Biochemist: The site on this target, an MmcQ/YjbR family DNA-binding protein from Bacteroidota, mixes hydrophobic side chains with acids and bases. How does an antibody Fv cover the greasy parts without burying unpaired charges?

The target: MTLEDLRQTCISLPHVTEDVKYGTDLCFSIGNKIFCGTRIEGPFRTGIKCEESDFAHLVEREGIVPMPRLSKTFWIRIEKANSLTPAEWKNYLRKSYALVLSTLPLKVRQSLK

The starting design: VH: QITLKESGPTLVKPTQTLTLTCTFSGFLLATTPTLVSWIRQPPGKALEWLASILHINFKKNNPSLKSRLTVTKDTSKNQVVLTMTNMDPVDTATYYCARRELLDDDNAGLAVWGQGTLVTVSS VL: DIQMTQSPSSLSTSVGDRVTITCRASQGILDLLAWYQQKPGKAPKLLIYAASSLLSGVASRFSGSGSGTDFTFTISSLQPEDVATYFCQQNLELPYTFGQGTKLEIK

Here is the predicted structure of the unmutated complex.
Amino acid sequence: MTLEDLRQTCISLPHVTEDVKYGTDLCFSIGNKIFCGTRIEGPFRTGIKCEESDFAHLVEREGIVPMPRLSKTFWIRIEKANSLTPAEWKNYLRKSYALVLSTLPLKVRQSLK
Amino acid sequence: QITLKESGPTLVKPTQTLTLTCTFSGFLLATTPTLVSWIRQPPGKALEWLASILHINFKKNNPSLKSRLTVTKDTSKNQVVLTMTNMDPVDTATYYCARRELLDDDNAGLAVWGQGTLVTVSS
Amino acid sequence: DIQMTQSPSSLSTSVGDRVTITCRASQGILDLLAWYQQKPGKAPKLLIYAASSLLSGVASRFSGSGSGTDFTFTISSLQPEDVATYFCQQNLELPYTFGQGTKLEIK
């Protein structure tokens, strides 16, 4: 999974916007809420939201840790791109998108149709 | 070691299209993770961000200038190119390209700047 | 867009004096604030990033502090070579936005 592959996976999802935020991150959002943020300059670092069950086993992997200050909402930080296979990257990116989409107010979700 | 240099016309007539090139030395655009930004400064005024482009296919233009701006890269020439259509006298400014320092991942400041090029828009 | 309001707009003082410049963001920007020095005819030079971190090679008389919306830039003892215009810049998000600048002169 290259950075461009990650980007293409994220922007291929419906209504996704991308922007540079937090100084050093390329962030992908739905309804103005971030579902994936990745460092653009320096050592690899990507944050995504997980289901609770996925969070529990993913943080056991080498190169994956609970995201600081966001672990209670099951965000992980992936510090090595090869800690996930390409198929797992696509799966968990799509899940993060779906989880964040589900948190949007109903009016906002309906307007994205 | 790392340098950026802007090049292009210094005099442009109203309605013409401006094309500026930023040429890099000391690193390869094709393989170096970096965000390159175009920034202008009208005489005596604040700096204004125009556009940014990454080594990958992300780019963003200042929304206040909408479709007037195009930013592209030419990795074979180690260059980033800014195009700005329909120039007006209010666009008279010094144009800079700038980027962050590669080796300091906490440094979000623009550590490396070109010398700038003054572009005058007048009839 | 995040507006950066800088004060004073100009300042004239003596060699050896302490200089203080302030910058206020229209919304919280964490510590993602940079300070630049610009001499006439030259590009801006980054002095401070992350509100308080001195860039390598920058003189220790320069310092910065603050977080959130209120930030301060200080020159502890003004030197003749510090005559310049100083700008703050937020780098929380695009569009990057800059203060209007403080022109510093020596009496």
């Amino acid at each position: 999974m290259t950075l461009e592959d990650l980007r293409q996976t994220c922007i291929s999802l419906p209504h996704v916007t991308e922007d540079v935020k937090y100084g050093t991150d390329l962030c992908f959002s739905i309804g103005n809420k971030i579902f994936c943020g990745t460092r653009i300059e320096g050592p690899f670092r990507t944050g995504i939201k997980c289901e609770e069950s996925d969070f529990a086993h993913l943080v056991e992997r080498e190169g994956i840790v609970p995201m600081p200050r966001l672990s209670k909402t099951f965000w992980i930080r992936i510090e090595k791109a090869n800690s996930l296979t390409p198929a797992e990257w696509k799966n968990y990116l799509r899940k993060s998108y779906a989880l964040v989409l589900s948190t949007l107010p109903l009016k906002v979700r309906q307007s994205l149709k | 070691q790392i340098t950026l240099k802007e090049s292009g016309p210094t005099l442009v007539k109203p309605t013409q299209t401006l094309t500026l090139t930023c040429t890099f030395s000391g690193f390869l655009l094709a393989t170096t993770p970096t965000l390159v930004s175009w920034i202008r400064q009208p005489p005596g005024k604040a700096l204004e961000w125009l556009a940014s482009i990454l080594h990958i296919n992300f780019k963003k233009n200042n929304p206040s200038l909408k479709s007037r701006l195009t930013v592209t890269k030419d990795t074979s020439k180690n260059q980033v190119v800014l195009t700005m259509t329909n120039m007006d006298p209010v666009d008279t400014a010094t144009y800079y390209c700038a980027r962050r320092e590669l080796l300091d991942d906490d440094n979000a400041g623009l550590a490396v700047w070109g010398q700038g090029t003054l572009v005058t828009v007048s009839s | 867009d995040i507006q950066m309001t800088q004060s004073p707009s100009s300042l004239s003082t003596s060699v050896g004096d302490r200089v203080t410049i302030t910058c206020r963001a229209s919304q919280g920007i964490l510590d993602l604030l940079a300070w630049y020095q610009q001499k006439p005819g030259k590009a801006p030079k980054l002095l401070i990033y992350a509100a308080s971190s001195l860039l390598s090679g920058v003189a220790s008389r320069f310092s910065g502090s603050g977080s959130g919306t209120d930030f301060t830039f200080t020159i502890s003892s003004l030197q003749p070579e510090d005559v310049a215009t100083y700008f703050c810049q937020q780098n929380l998000e695009l569009p990057y936005t800059f203060g209007q600048g403080t022109k510093l002169e020596i009496k």

Structural biologist: All the structures and binding effects here are computed, not measured. HC and LC are the binder's heavy and light chains, each numbered sequentially.

Biochemist: For the first step, would HC Ile56 to Lys make binding worse or better?

Structural biologist: Far worse, in the prediction. Ile56, in CDR-H2, rests against target Leu3 and Glu4, while the variant has no reliable pose. Lysine might seem to suit the glutamate, but its charge probably sits badly against the leucine.

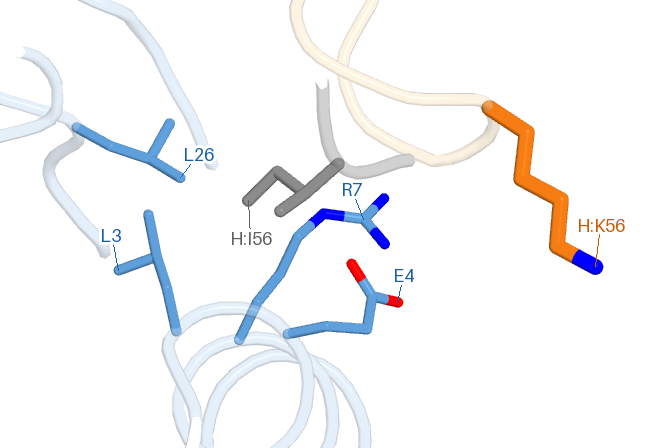
HC Ile56 to Lys overlaid on the earlier pose, with the old side chain gray, the new orange, and target residues including Leu3 and Glu4 blue. Here and below, any dashes link polar atoms that lie close in one sampled model; a bond that most other predictions lack is treated as absent in the text.

Biochemist: What does HC Leu35 to Asp do to predicted affinity?

Structural biologist: It lowers it sharply. This CDR-H1 leucine touches target Val20, and its backbone hydrogen-bonds to target Glu41. The variant cannot be placed confidently, plausibly because aspartate removes hydrophobic cover and brings two acids together.

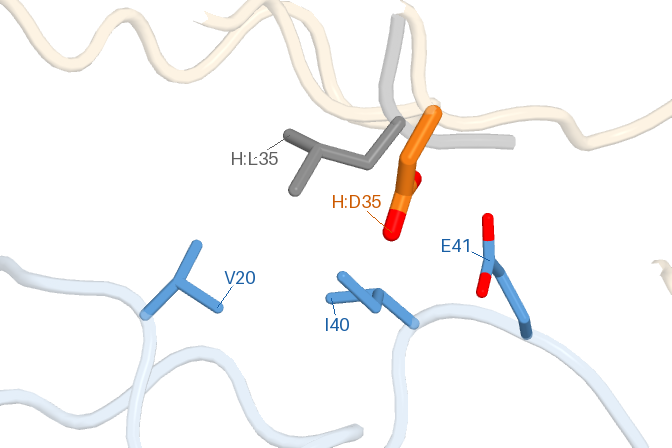
HC Leu35 to Asp overlaid on the earlier pose, near target Val20, Ile40 and Glu41.

Biochemist: Is HC Asn57 to Val with HC Asp105 to Ala worse than the best design so far?

Structural biologist: No, they're predicted to be comparable, so the start stays. Valine trades hydrogen bonds to target Glu4 and Arg7 for packing against Arg7. Alanine, in CDR-H3, still touches target Arg39 but loses the salt bridge. A new bridge from HC Arg99 to target Glu41 may compensate.

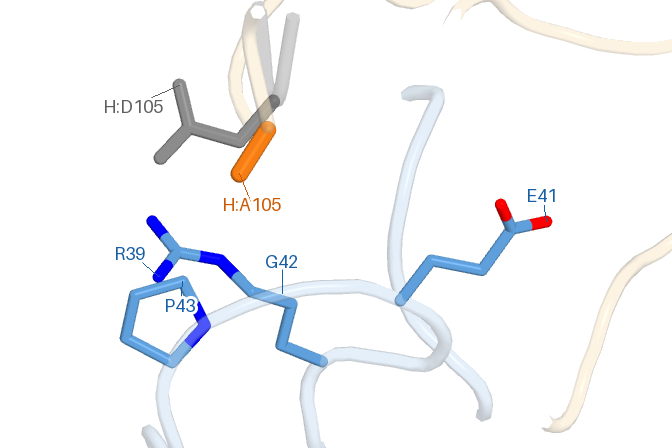
HC Asp105 to Ala, near target Arg39 and Glu41.

Biochemist: How's binding affected by HC Arg100 to Phe?

Structural biologist: Positively, by prediction, and the mutation carries forward. This CDR-H3 arginine bonds to the backbone of target Gly23 and pairs with target Glu41; phenylalanine only grazes them. HC Thr34 and Leu35 lose their hydrogen bonds to Glu41, but HC Arg99 takes over the salt bridge, HC Ile56 reaches target Arg7, and the HC Asp105 backbone bonds to target Arg39. The benefit may come from that rearrangement.

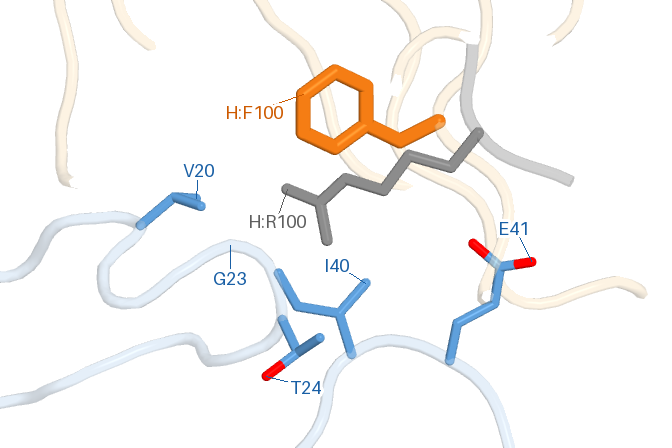
HC Arg100 to Phe, near target Gly23 and Glu41.

Biochemist: Is the computed effect of HC Pro33 to Leu positive, negative or null?

Structural biologist: Negative. Proline, in CDR-H1, lies against target Glu41. Leucine meets target Leu3 instead, and HC Asn57 loses its hold on target Glu4. The new hydrophobic contact apparently doesn't repay the disturbance.

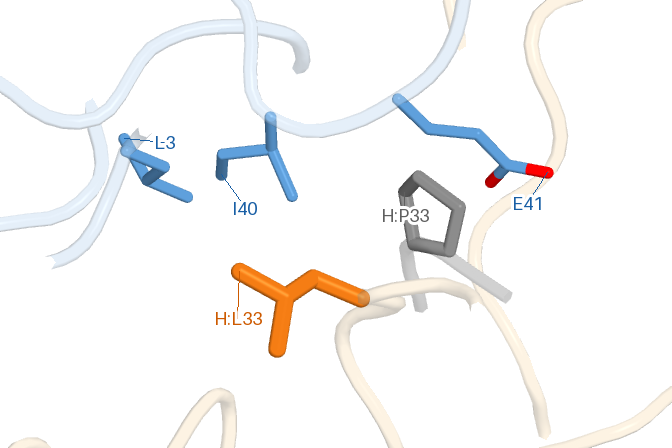
HC Pro33 to Leu, near target Leu3 and Glu41.

Biochemist: Would HC Leu35 to Val make binding worse or better?

Structural biologist: Neither, the prediction says, so leucine stays. Valine contacts target Ile40 instead of Val20 and restores the backbone hydrogen bond to target Glu41. Given the aspartate result, hydrophobic character seems to matter more than exact shape.

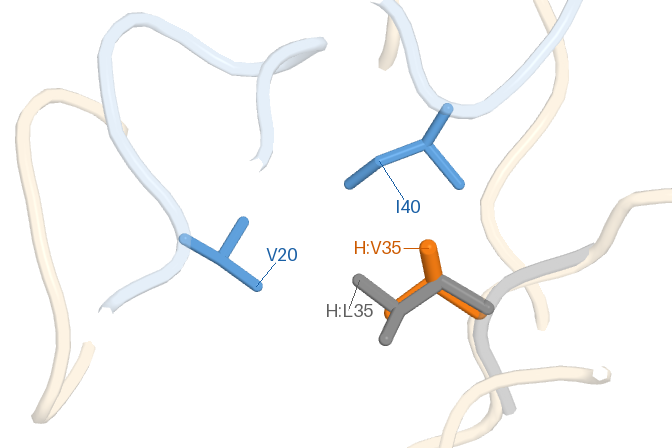
HC Leu35 to Val, near target Val20 and Ile40.

Biochemist: What do HC Asn57 to Asp and LC Leu30 to Ile do together?

Structural biologist: Nothing meaningful; predicted affinity holds steady, and neither is kept. Aspartate retains the packing and backbone bond with target Glu4, despite their like charges. In CDR-L1, isoleucine covers target Tyr22 as leucine does.

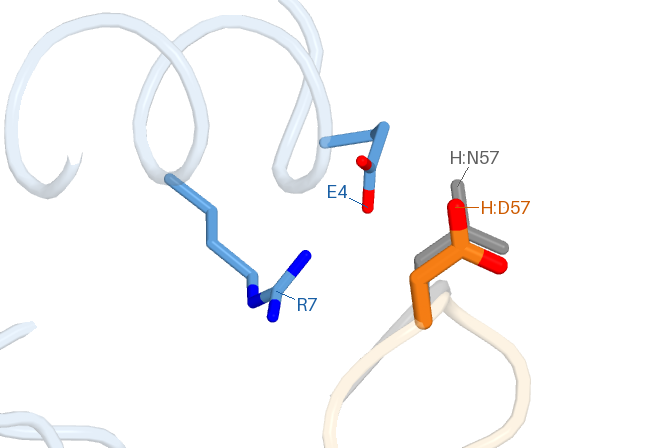
HC Asn57 to Asp, near target Glu4 and Arg7.

Biochemist: Is HC Asn57 to Tyr with LC Leu94 to Tyr worse than the best design so far?

Structural biologist: Yes, far worse in the prediction, with no trustworthy pose. Asn57 hydrogen-bonds to target Glu4, and Leu94, in CDR-L3, sits against target Val20. Either ring might crowd the interface, but their effects can't be separated.

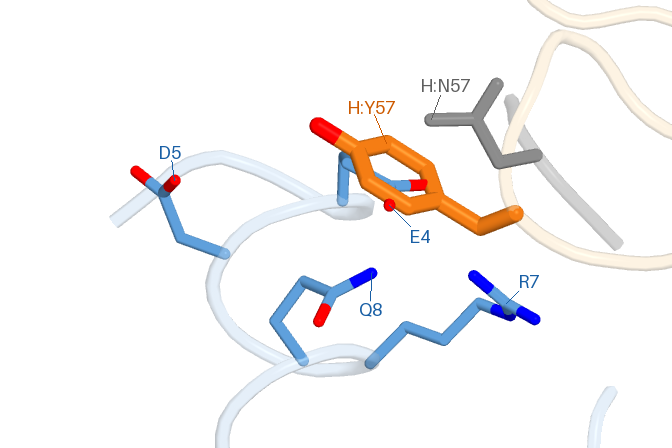
HC Asn57 to Tyr overlaid on the earlier pose, near target Glu4 and Arg7.

Biochemist: How's predicted binding affected by HC Phe58 to Gln with HC Glu101 to Asn?

Structural biologist: Very negatively, and the pose becomes uncertain. Phe58, in CDR-H2, spans target Glu18, Asp19, Val20 and Leu26, whereas Glu101 only brushes target Glu41. Losing that broad aromatic contact is the likelier cause, though neither mutation is tested alone.

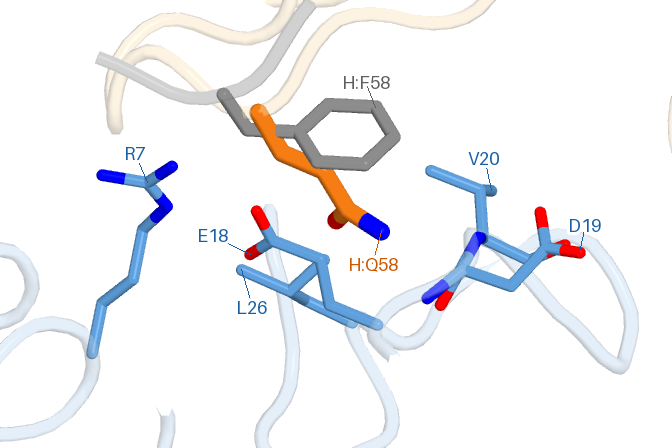
HC Phe58 to Gln overlaid on the earlier pose, near target Glu18, Asp19, Val20 and Leu26.

Biochemist: Is the modelled effect of HC Ile56 to Val positive, negative or null?

Structural biologist: Null, so isoleucine remains. Valine loses target Arg7 but keeps target Leu3 and Glu4. A smaller branched hydrophobe seems sufficient against this helix.

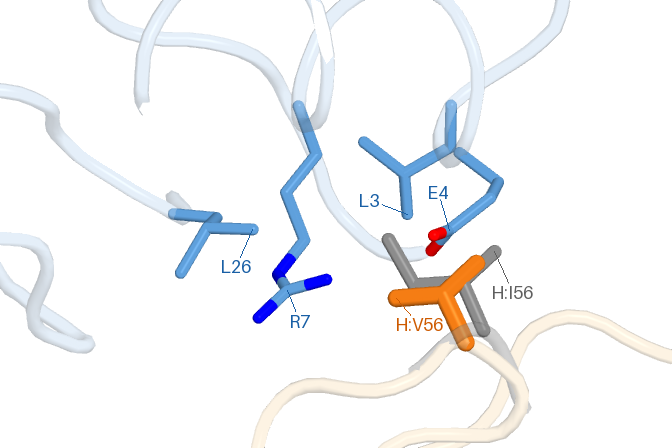
HC Ile56 to Val, near target Leu3, Glu4 and Arg7.

Biochemist: Would HC Gly109 to Val make binding worse or better?

Structural biologist: Better, by prediction, and it joins Phe100 in the best design so far. Neither glycine nor valine touches the target steadily, but HC Thr34 regains its bond to target Glu41, and HC Phe100 settles against target Val20. Valine may act indirectly by restricting the flexibility of CDR-H3.

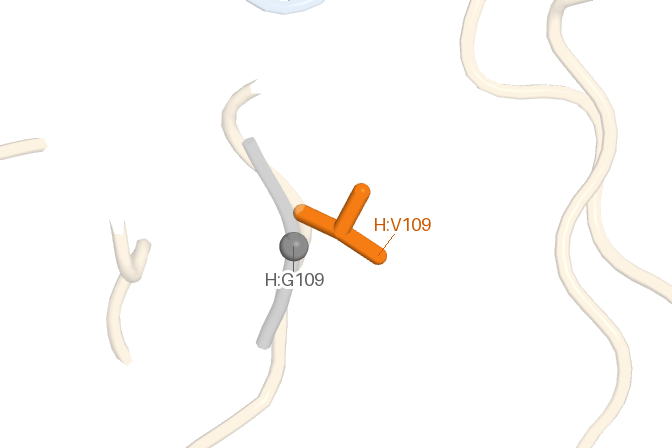
HC Gly109 to Val, with no target residue close enough to draw.

Biochemist: What does LC Leu94 to Met do to expected affinity?

Structural biologist: Nothing meaningful, and leucine stays. Methionine still touches target Val20 but loses the backbone hydrogen bond to it, and some HC packing against target Val20 and Leu26 disappears. The contacts don't explain why this is tolerated.

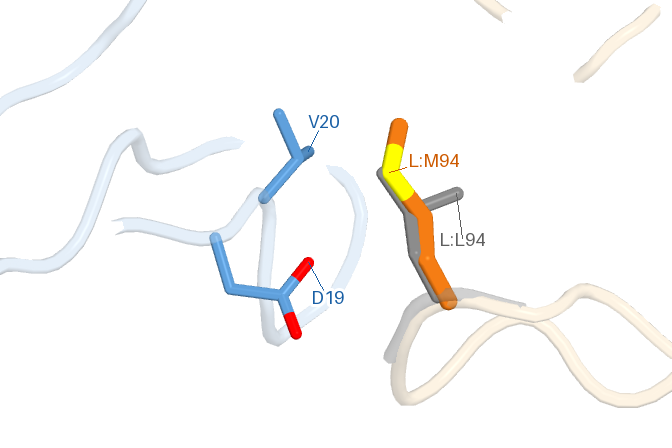
LC Leu94 to Met, near target Asp19 and Val20.

Biochemist: Is HC Pro33 to Tyr worse than the best design so far?

Structural biologist: Yes, it's predicted to be worse. Tyrosine leaves target Glu41 to touch target Leu3 and hydrogen-bond to Glu4, and the pose shifts. Contacts form elsewhere, but HC Ile56 loses both helix residues and HC Asn57 its backbone bond to Glu4. The ring seems to displace its neighbors.

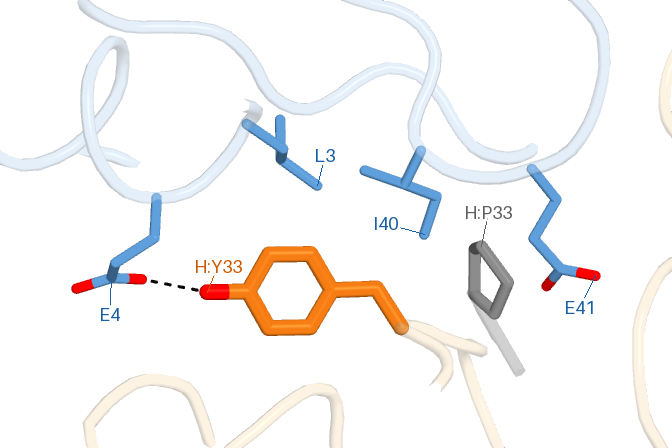
HC Pro33 to Tyr, near target Leu3, Glu4 and Glu41.

Biochemist: How's computed binding affected by HC Pro33 to Ser with LC Glu93 to Thr?

Structural biologist: Negatively. Serine exchanges packing against target Glu41 for a bond to the backbone of target Ile40. Threonine gives up a salt bridge to target Lys21, and HC Lys60 loses its bridge to target Asp19. The lost charge pairs may outweigh the new hydrogen bonds, but either mutation could be responsible.

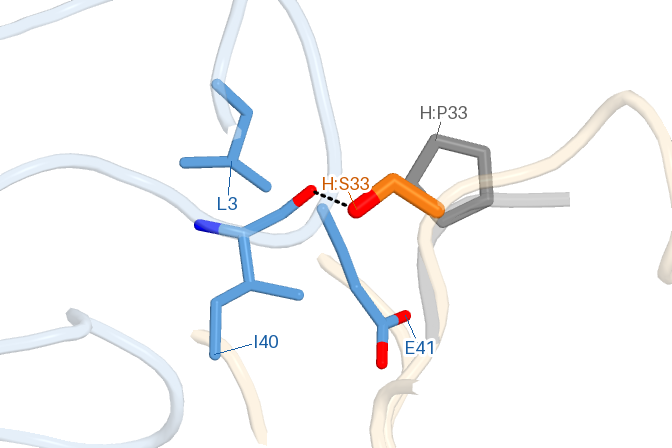
HC Pro33 to Ser, near target Ile40 and Glu41.

Biochemist: Is the predicted effect of HC Leu110 to Met positive, negative or null?

Structural biologist: Negative. Neither residue has a lasting target contact, so the effect may run through the shape of CDR-H3. The binder gains contacts at target Gly23 and Thr24, but loses the HC Thr34 bond to target Glu41 and contacts from HC Ile56 and Asn57 to target Glu4.

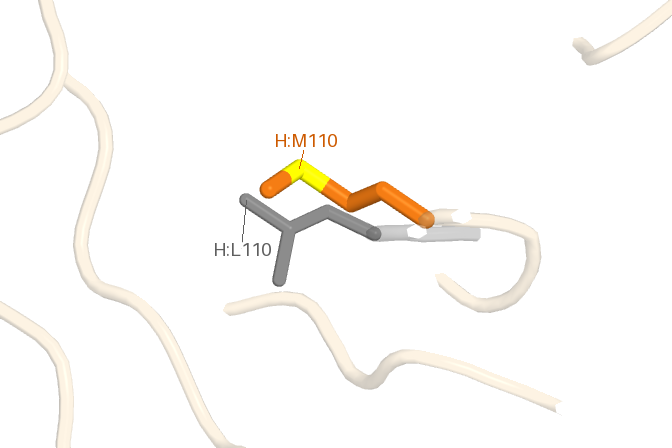
HC Leu110 to Met, with no target residue close enough to draw.

Biochemist: Would HC Phe100 to Arg with HC Asn107 to Tyr make binding worse or better?

Structural biologist: Better, in the prediction, and both are kept. Arginine swaps packing against target Val20 and Gly23 for its original bond to Gly23 and bridge to target Glu41. Tyrosine, like asparagine, only skims target Thr24. HC Ala108 gains a backbone bond to Gly23, while a few contacts elsewhere lapse. Arginine may suit the altered loop better than the original one, but neither mutation can take sole credit.

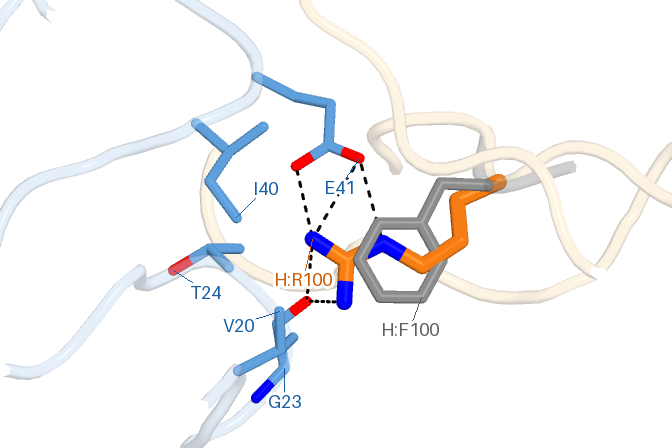
HC Phe100 to Arg, near target Val20, Gly23 and Glu41.

Biochemist: Which design is best overall?

Structural biologist: That last one, which has a confident modelled interface and is predicted to bind far better than the start. With Arg100 restored, its only net mutations are HC Asn107 to Tyr and HC Gly109 to Val.

Its sequence: VH: QITLKESGPTLVKPTQTLTLTCTFSGFLLATTPTLVSWIRQPPGKALEWLASILHINFKKNNPSLKSRLTVTKDTSKNQVVLTMTNMDPVDTATYYCARRELLDDDYAVLAVWGQGTLVTVSS VL: DIQMTQSPSSLSTSVGDRVTITCRASQGILDLLAWYQQKPGKAPKLLIYAASSLLSGVASRFSGSGSGTDFTFTISSLQPEDVATYFCQQNLELPYTFGQGTKLEIK

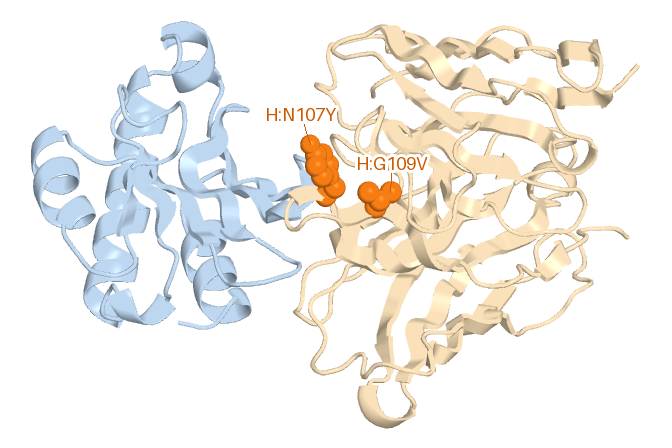
The final complex, with the target pale blue, the binder pale orange, and side chains that differ from the start as orange spheres.

Biochemist: So what does this target want from a binder?

Structural biologist: The predictions favor hydrophobic cover: HC Leu35, HC Phe58 and LC Leu94 around target Val20, HC Ile56 against target Leu3, HC Leu54 against target Ile40, and LC Leu30, Leu32 and Leu92 around target Tyr22. Among polar contacts, HC Arg100 and Lys60 pair with target Glu41 and Asp19, while HC Asn57 bonds to the helix but appears more replaceable.

They also favor proline at HC 33, valine at HC 109 and leucine at HC 110, probably for loop shape, and Tyr107 in combination with Arg100. Conservative hydrophobic swaps at the interface are tolerated. The predictions argue against aspartate at HC 35, lysine at HC 56, paired tyrosines at HC 57 and LC 94, and, with less certainty about the cause, removing the HC Phe58 ring.